The target is an SCP2 domain-containing protein from Bacillales.

Target sequence: MVKTIKEYSLADLMERIEEIFNANPGPLRGFEAVVQYDVYGEDKGTYQHTFKDGKLTIIKGVETTPHCTMQLSYDNFKKFVLGKQSGTMALLTGKVRVVGNISIGLKIESILRRYNIREPF

Starting nanobody (VHH) binder, numbered sequentially along the chain: QVQLVESGGGMVQPGGSLRLSCAASGFIFNNDLLGWVRRAPGKGPEWVSSINQDGGAILYADSVKGRFTISRDNAKNTLYLQMNSLKPEDTALYYCAKIASPENGNFSDWGQGTQVTVSS

Structure prediction before any mutation:
Amino acid sequence: MVKTIKEYSLADLMERIEEIFNANPGPLRGFEAVVQYDVYGEDKGTYQHTFKDGKLTIIKGVETTPHCTMQLSYDNFKKFVLGKQSGTMALLTGKVRVVGNISIGLKIESILRRYNIREPF
Amino acid sequence: QVQLVESGGGMVQPGGSLRLSCAASGFIFNNDLLGWVRRAPGKGPEWVSSINQDGGAILYADSVKGRFTISRDNAKNTLYLQMNSLKPEDTALYYCAKIASPENGNFSDWGQGTQVTVSS
């Protein structure tokens, strides 16, 4: 039986995101940004997603000054990438805090919706 | 003070159309993400659609995609939701919402809502 995305650790999910995006890089074309995720809760860590040259590179830690930082629990991070929690609702209800360019956050959400990462169970 | 005033709701038959408007005041409209959220009877709030500052990024909930169109007119400080092919499950109180970040004034505000009722 295949492990569902809900069963992934944060590190596994980050690897899966990088894998999925780079296997079909079309939606990333022309998008350049550094997005930081400060994830807390039952699994935690700081990760930077660098979008450049039609490619996503994910590192654990901080290498550069991000254009946008999203601060959220691991549960809410999973809901966001699975499409179960819109970024708009998360911001309206205080489930995510965004530092920096909030418009990049909406673009990330629009990009996420073009991938099957949101295939649930 | 931030004000968001929704209008354009009403009763309509299934398959009908409505256009919702949201008049905004008390903030710099062009700097904020905007969205529509709805609350059906006996249910919690459900996200409908979002639009960024210049309309370059737009998102829809799967349940409304292809039927609803969000737009904004920054010169008139107005957000719109065109709703076509309405279904009974679209019956809800529809709220206009704004979002800003805490570092840049991240405040979340909702209007009082406009009622949409889809019934034969």
């Amino acid at each position: 039986m295949v492990k569902t995305i809900k069963e992934y650790s944060l590190a596994d999910l980050m690897e899966r995101i990088e894998e999925i995006f780079n296997a079909n890089p079309g939606p990333l074309r022309g998008f350049e940004a550094v997005v930081q995720y400060d994830v807390y809760g039952e699994d935690k860590g700081t990760y930077q997603h660098t979008f450049k040259d039609g490619k996503l590179t994910i590192i654990k830690g901080v290498e550069t000054t991000p254009h946008c930082t999203m601060q959220l629990s691991y549960d809410n991070f999973k809901k966001f990438v699975l499409g179960k929690q819109s970024g708009t609702m998360a911001l309206l209800t205080g489930k995510v805090r965004v530092v920096g360019n909030i418009s990049i956050g909406l673009k990330i959400e629009s990009i996420l919706r073009r991938y099957n990462i949101r295939e649930p169970f | 003070q931030v004000q968001l005033v929704e209008s354009g709701g009403g009763m309509v038959q299934p398959g009908g159309s409505l256009r919702l408007s949201c008049a905004a005041s008390g903030f710099i409209f062009n700097n904020d993400l905007l969205g529509w959220v709805r609350r059906a009877p006996g249910k919690g709030p459900e996200w409908v659609s979002s639009i960024n500052q210049d309309g370059g990024a737009i998102l829809y909930a799967d349940s409304v995609k292809g039927r609803f169109t969000i737009s904004r007119d920054n010169a008139k400080n107005t957000l719109y939701l065109q709703m076509n092919s309405l279904k009974p499950e679209d019956t809800a109180l529809y709220y206009c919402a704004k979002i800003a970040s805490p570092e840049n004034g991240n405040f979340s505000d909702w209007g009082q809502g406009t009622q949409v009722t889809v019934s034969s």

Every structure and binding effect described here is computed, and none is measured.

## Round 1: I51Y

The binder with I51Y is predicted to bind less avidly than the parent sequence, which for now is the starting design. Ile51, in the binder's CDR2, only grazes target Leu106, and the tyrosine variant cannot be placed reliably on the target. So marginal a contact does not explain the loss, and Ile51 stays.

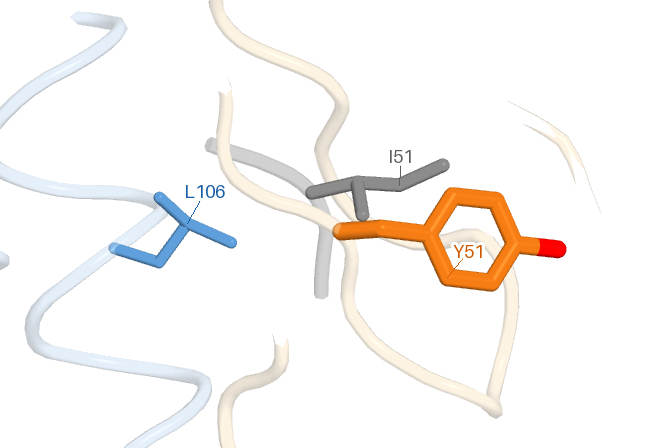
I51Y beside target Leu106, with the old side chain gray, the new one orange and the target blue. These views use one predicted model apiece and draw its polar contacts as dashes; only those that persist from model to model count as bonds in the text.

## Round 2: L59I, S101R and E103Q

Adding L59I, S101R and E103Q is expected to make binding far weaker. In the parent sequence, Leu59 of CDR2 rests against target Leu106, Glu109 and Ser110. In CDR3, Ser101 hydrogen-bonds to the backbone of target Val98, while Glu103 skims target Arg97 and Val99. The variant has no dependable bound structure, and no single mutation can be blamed. All three are dropped.

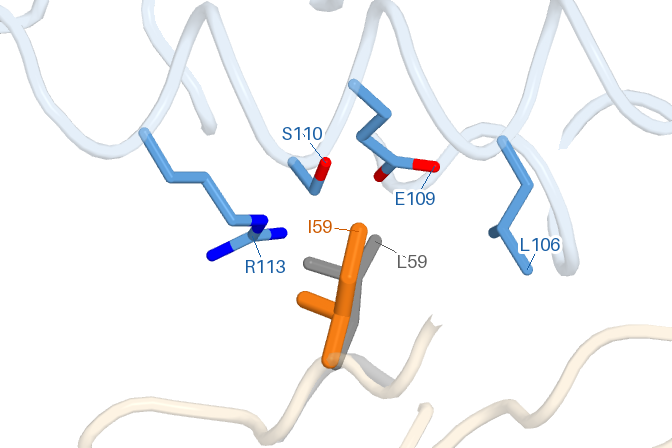
L59I overlaid on the parent's pose, with target Leu106, Glu109, Ser110 and Arg113.

## Round 3: S50T, N52T and S101R

Together, S50T, N52T and S101R make for a worse predicted binder and are set aside. In CDR2, Ser50 hydrogen-bonds to target Thr88 and touches target Leu106, while Asn52 brushes target Ser103 and Leu106. The new contacts are uncertain. Arginine may be too bulky at binder position 101, but neither round containing it tests it alone.

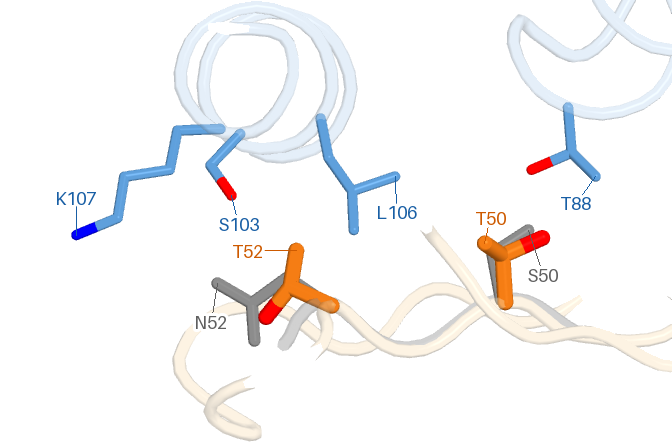
S50T and N52T overlaid on the parent's pose, with target Thr88, Ser103, Leu106 and Lys107.

## Round 4: S108M

With S108M, the binder's modelled hold on the target loosens sharply. Ser108 of CDR3 lies against target Leu92. Methionine might seem a natural partner for leucine, yet no clear binding arrangement emerges, leaving the cause unresolved. Serine is retained.

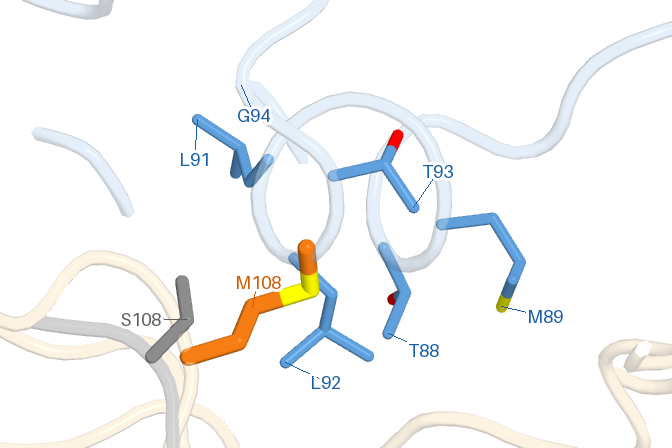
S108M overlaid on the parent's pose, with target Leu92 and its neighbours.

## Round 5: Q53E, I99Y and D109M

The binder with Q53E, I99Y and D109M is expected to bind less avidly than the parent sequence, which stands. Binder Gln53 hydrogen-bonds to target Ser103, and binder Asp109 has no lasting contact. Ile99 of CDR3 nestles among target Thr88, Leu91, Leu92 and Ile102. This largely nonpolar patch may suit isoleucine better than the larger, hydroxyl-bearing tyrosine, though the variant's placement is unreliable and the mutations cannot be separated.

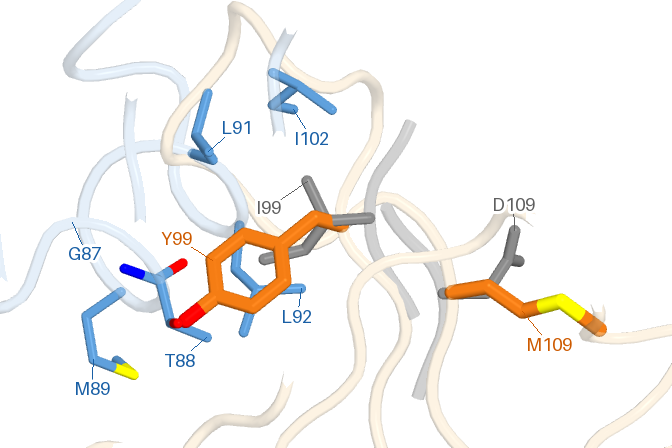
I99Y and D109M overlaid on the parent's pose, with target Thr88, Leu91, Leu92 and Ile102.

## Round 6: I51L

Adding I51L is predicted to weaken binding greatly, so it is discarded. Leucine merely moves a branch of a side chain that hardly reaches target Leu106, yet the complex becomes ill-defined. Since tyrosine also fares poorly here, the beta-branched isoleucine may help support the shape of CDR2.

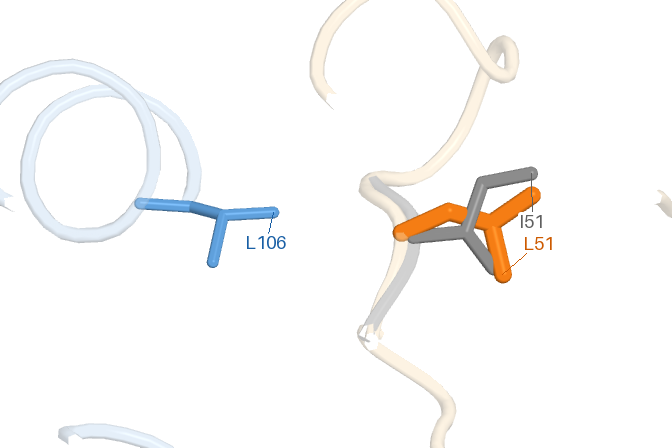
I51L overlaid on the parent's pose, with target Leu106.

## Round 7: P102M

Against the target, P102M makes for a much worse predicted binder. Pro102 of CDR3 has only a glancing contact with target Val98, and the methionine variant finds no convincing fit. Proline restricts its own backbone, so it may hold the loop in a useful shape. It stays.

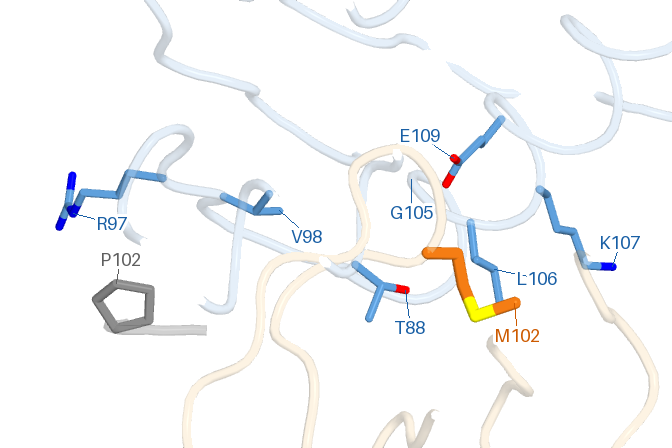
P102M overlaid on the parent's pose, with target residues including Arg97 and Val98.

## Round 8: Q53H

With Q53H, the computed hold on the target tightens. Histidine preserves the hydrogen bond from this CDR2 position to target Ser103, while binder Ser108 eases away from target Leu92. A ring may present the bonding group with less flexibility than glutamine does, although the contacts alone do not explain the gain. Q53H joins the parent sequence.

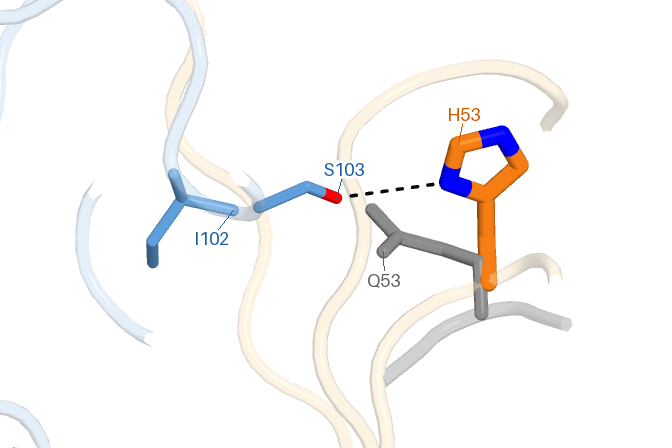
Q53H with target Ile102 and Ser103.

## Round 9: S101A

The binder with S101A is predicted to bind more avidly than the parent sequence. Alanine gives up serine's hydrogen bond to the backbone of target Val98 but still sits against target Val98 and Ile102. Meanwhile, binder Asn106 gains a backbone-to-backbone hydrogen bond with that valine. A small nonpolar side chain plausibly suits these hydrophobic neighbours and lets CDR3 settle along the target strand. S101A is carried forward.

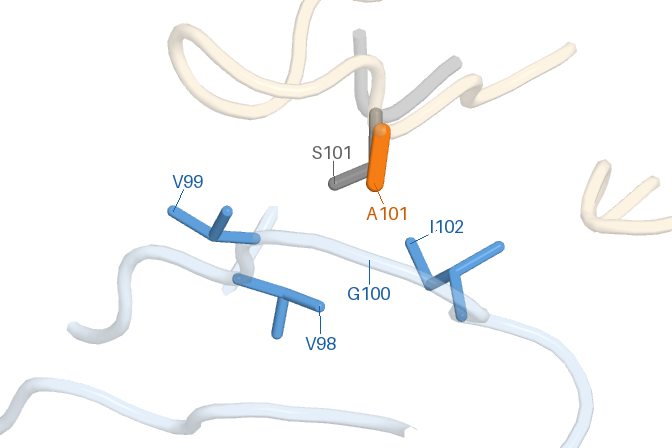
S101A with target Val98, Val99, Gly100 and Ile102.

## Round 10: A57I

Adding A57I is expected to make binding much weaker. Ala57 of CDR2 meets Leu106 and Lys107 on a target helix. Isoleucine offers more nonpolar surface, but the variant yields no trustworthy complex to show why it suffers. The parent sequence is unchanged.

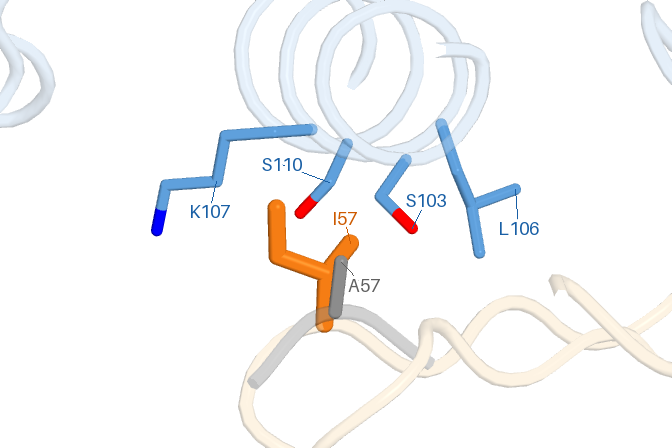
A57I overlaid on the parent's pose, with target Ser103, Leu106, Lys107 and Ser110.

## Round 11: I51A, L59Y and I99W

Combined, I51A, L59Y and I99W make for a far worse modelled binder, and none is kept. Binder Leu59 spans target Leu106, Glu109, Ser110 and Arg113, and binder Ile99 occupies the patch around target Leu91 and Leu92. Aromatic rings could crowd both sites, and trimming binder Ile51 could unsettle CDR2. Without a reliable structure, these remain conjectures.

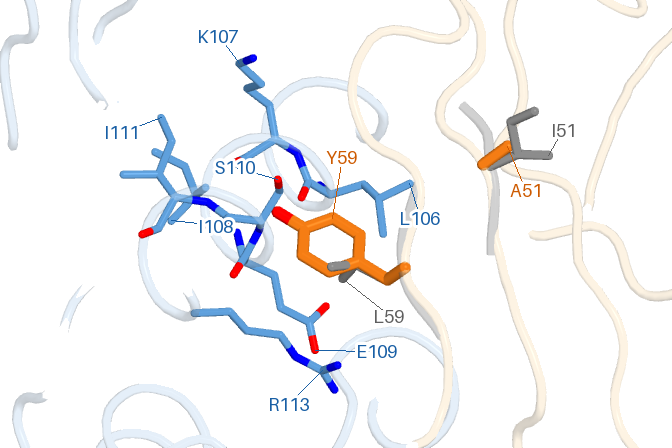
L59Y and I51A overlaid on the parent's pose, with target Leu106, Glu109, Ser110 and Arg113.

## Round 12: A57I, A97I and E103K

With A57I, A97I and E103K, the predicted hold tightens, and all three enter the parent sequence. Like the alanines they replace, binder Ile57 meets target Leu106 and Lys107, and Ile97 of CDR3 meets target Leu92. Binder Lys103 loses glutamate's faint contact with target Val99.

Elsewhere, binder Asn106 now leans on target Arg97 and Val98 but loses its backbone-to-backbone bond. Binder Asn52 draws back from target Ser103, and the backbone of binder Asn104 stops bonding to target Arg97.

The isoleucines may bury more nonpolar surface, but no mutation can take sole credit. Since A57I alone is strongly unfavorable, its effect apparently depends on its companions or is outweighed by them.

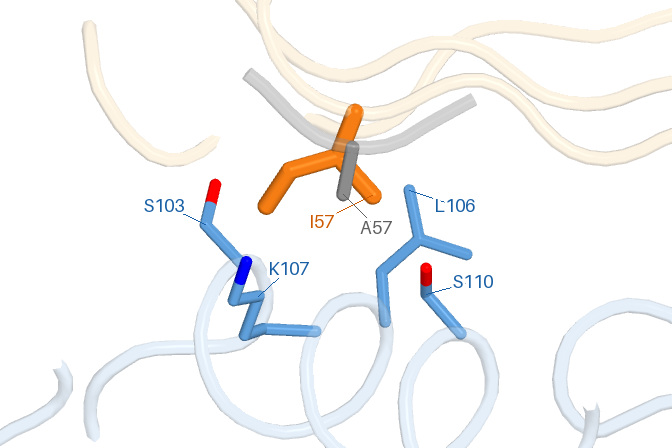
A57I with target Ser103, Leu106, Lys107 and Ser110.

## Round 13: S108W

The binder with S108W is expected to bind less avidly than the parent sequence. Binder Ser108 now scarcely reaches target Leu92, whereas tryptophan presses against it, and binder Pro45 gains contact with target Met89. These added contacts do not explain the decline. Taken with S108M, it suggests that bulky hydrophobic residues are unwelcome here, and serine stays.

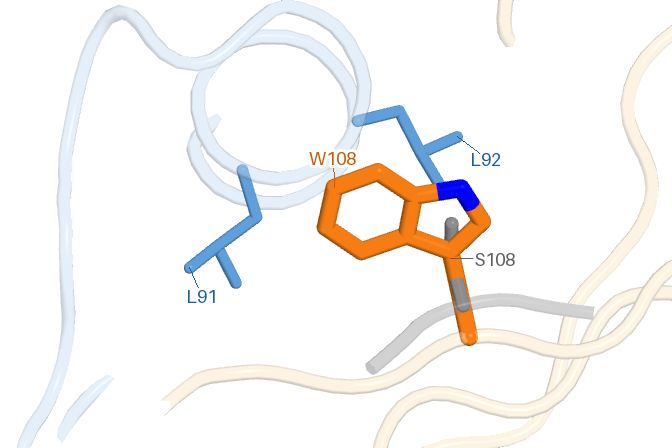
S108W with target Leu91 and Leu92.

## Round 14: N31E, D32E and N52L

Adding N31E, D32E and N52L makes computed binding far weaker, and the set is dropped. Neither CDR1 position, 31 or 32, engages the target steadily before or after. Binder Leu52 sits more fully on target Ser103 and Leu106 than asparagine does. However, binder Ile99 trades target Ile102 for Thr88, and binder Asn106 no longer rests on target Val98. This shift in CDR3 may cost more than CDR2 gains.

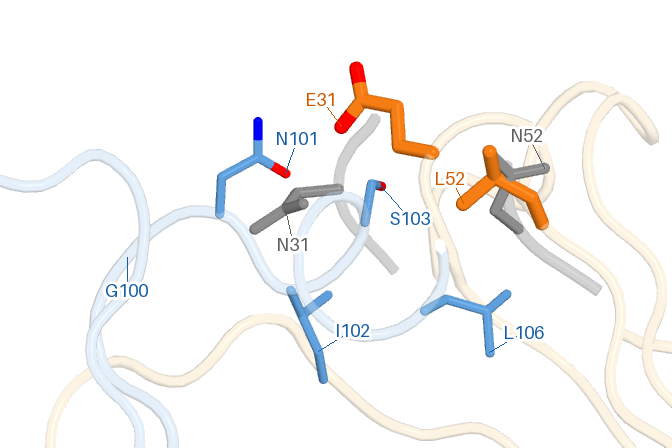
N52L and N31E with target Gly100 through Ser103 and Leu106.

## Round 15: N31H

N31H makes for an essentially unchanged binder in the prediction. Neither asparagine nor histidine at this CDR1 position keeps contact with the target, which fits a neutral result. The parent sequence retains Asn31.

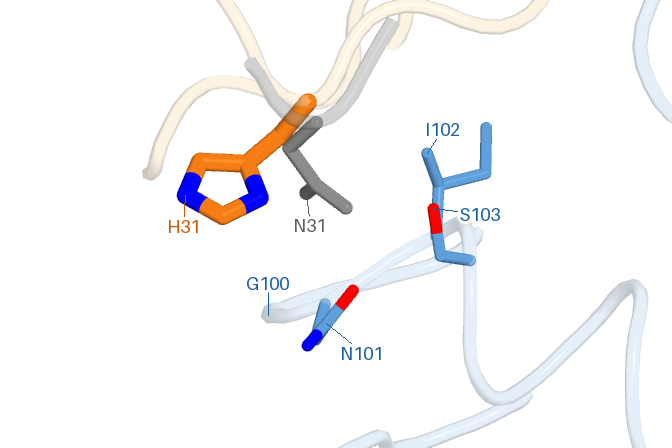
N31H with target Gly100, Asn101, Ile102 and Ser103.

## The resulting design

The best design is the round 12 variant, carrying Q53H, A57I, A97I, S101A and E103K. It is predicted to bind far better than the start, and its interface is modelled with confidence.

Final sequence: QVQLVESGGGMVQPGGSLRLSCAASGFIFNNDLLGWVRRAPGKGPEWVSSINHDGGIILYADSVKGRFTISRDNAKNTLYLQMNSLKPEDTALYYCIKIAAPKNGNFSDWGQGTQVTVSS

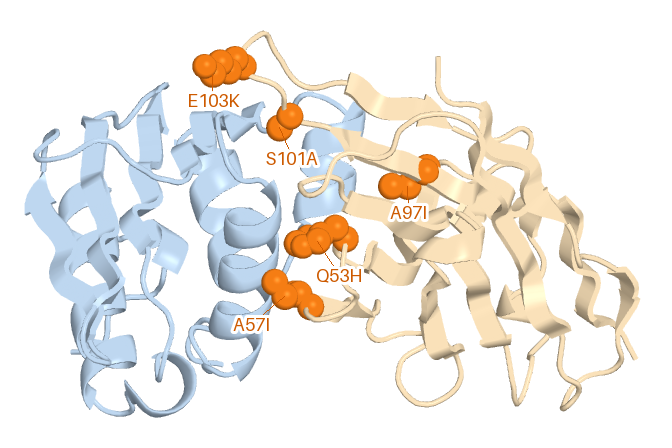
The final complex, with the target pale blue, the binder pale orange and side chains that differ from the start as orange spheres.

## What this target wants

The predictions favor a mostly hydrophobic binder face over two helical stretches of the target. On the first, framework Val37 and Trp47 cover target Met89, while binder Ile97, Ile99 and Trp110 gather around target Leu92. On the second, binder Leu33, Ile57 and Leu59 surround target Leu106, and binder Leu33, Ile99 and Ala101 meet target Ile102.

Hydrogen bonds complete the interface: binder Ser50 to target Thr88, the backbone of binder Tyr60 to target Arg113, and binder Asn106 to the backbone of target Val98.

Within the binder, the predictions favor histidine at 53, a small nonpolar residue at 101, and keeping Ile51, Pro102 and Ser108 despite their sparse contacts. Isoleucine at 57 is favored only alongside A97I and E103K. They disfavor bulky hydrophobic residues at 108 and, more tentatively because the evidence comes from combined mutations, aromatics at 59 and 99, arginine at 101 and leucine at 52.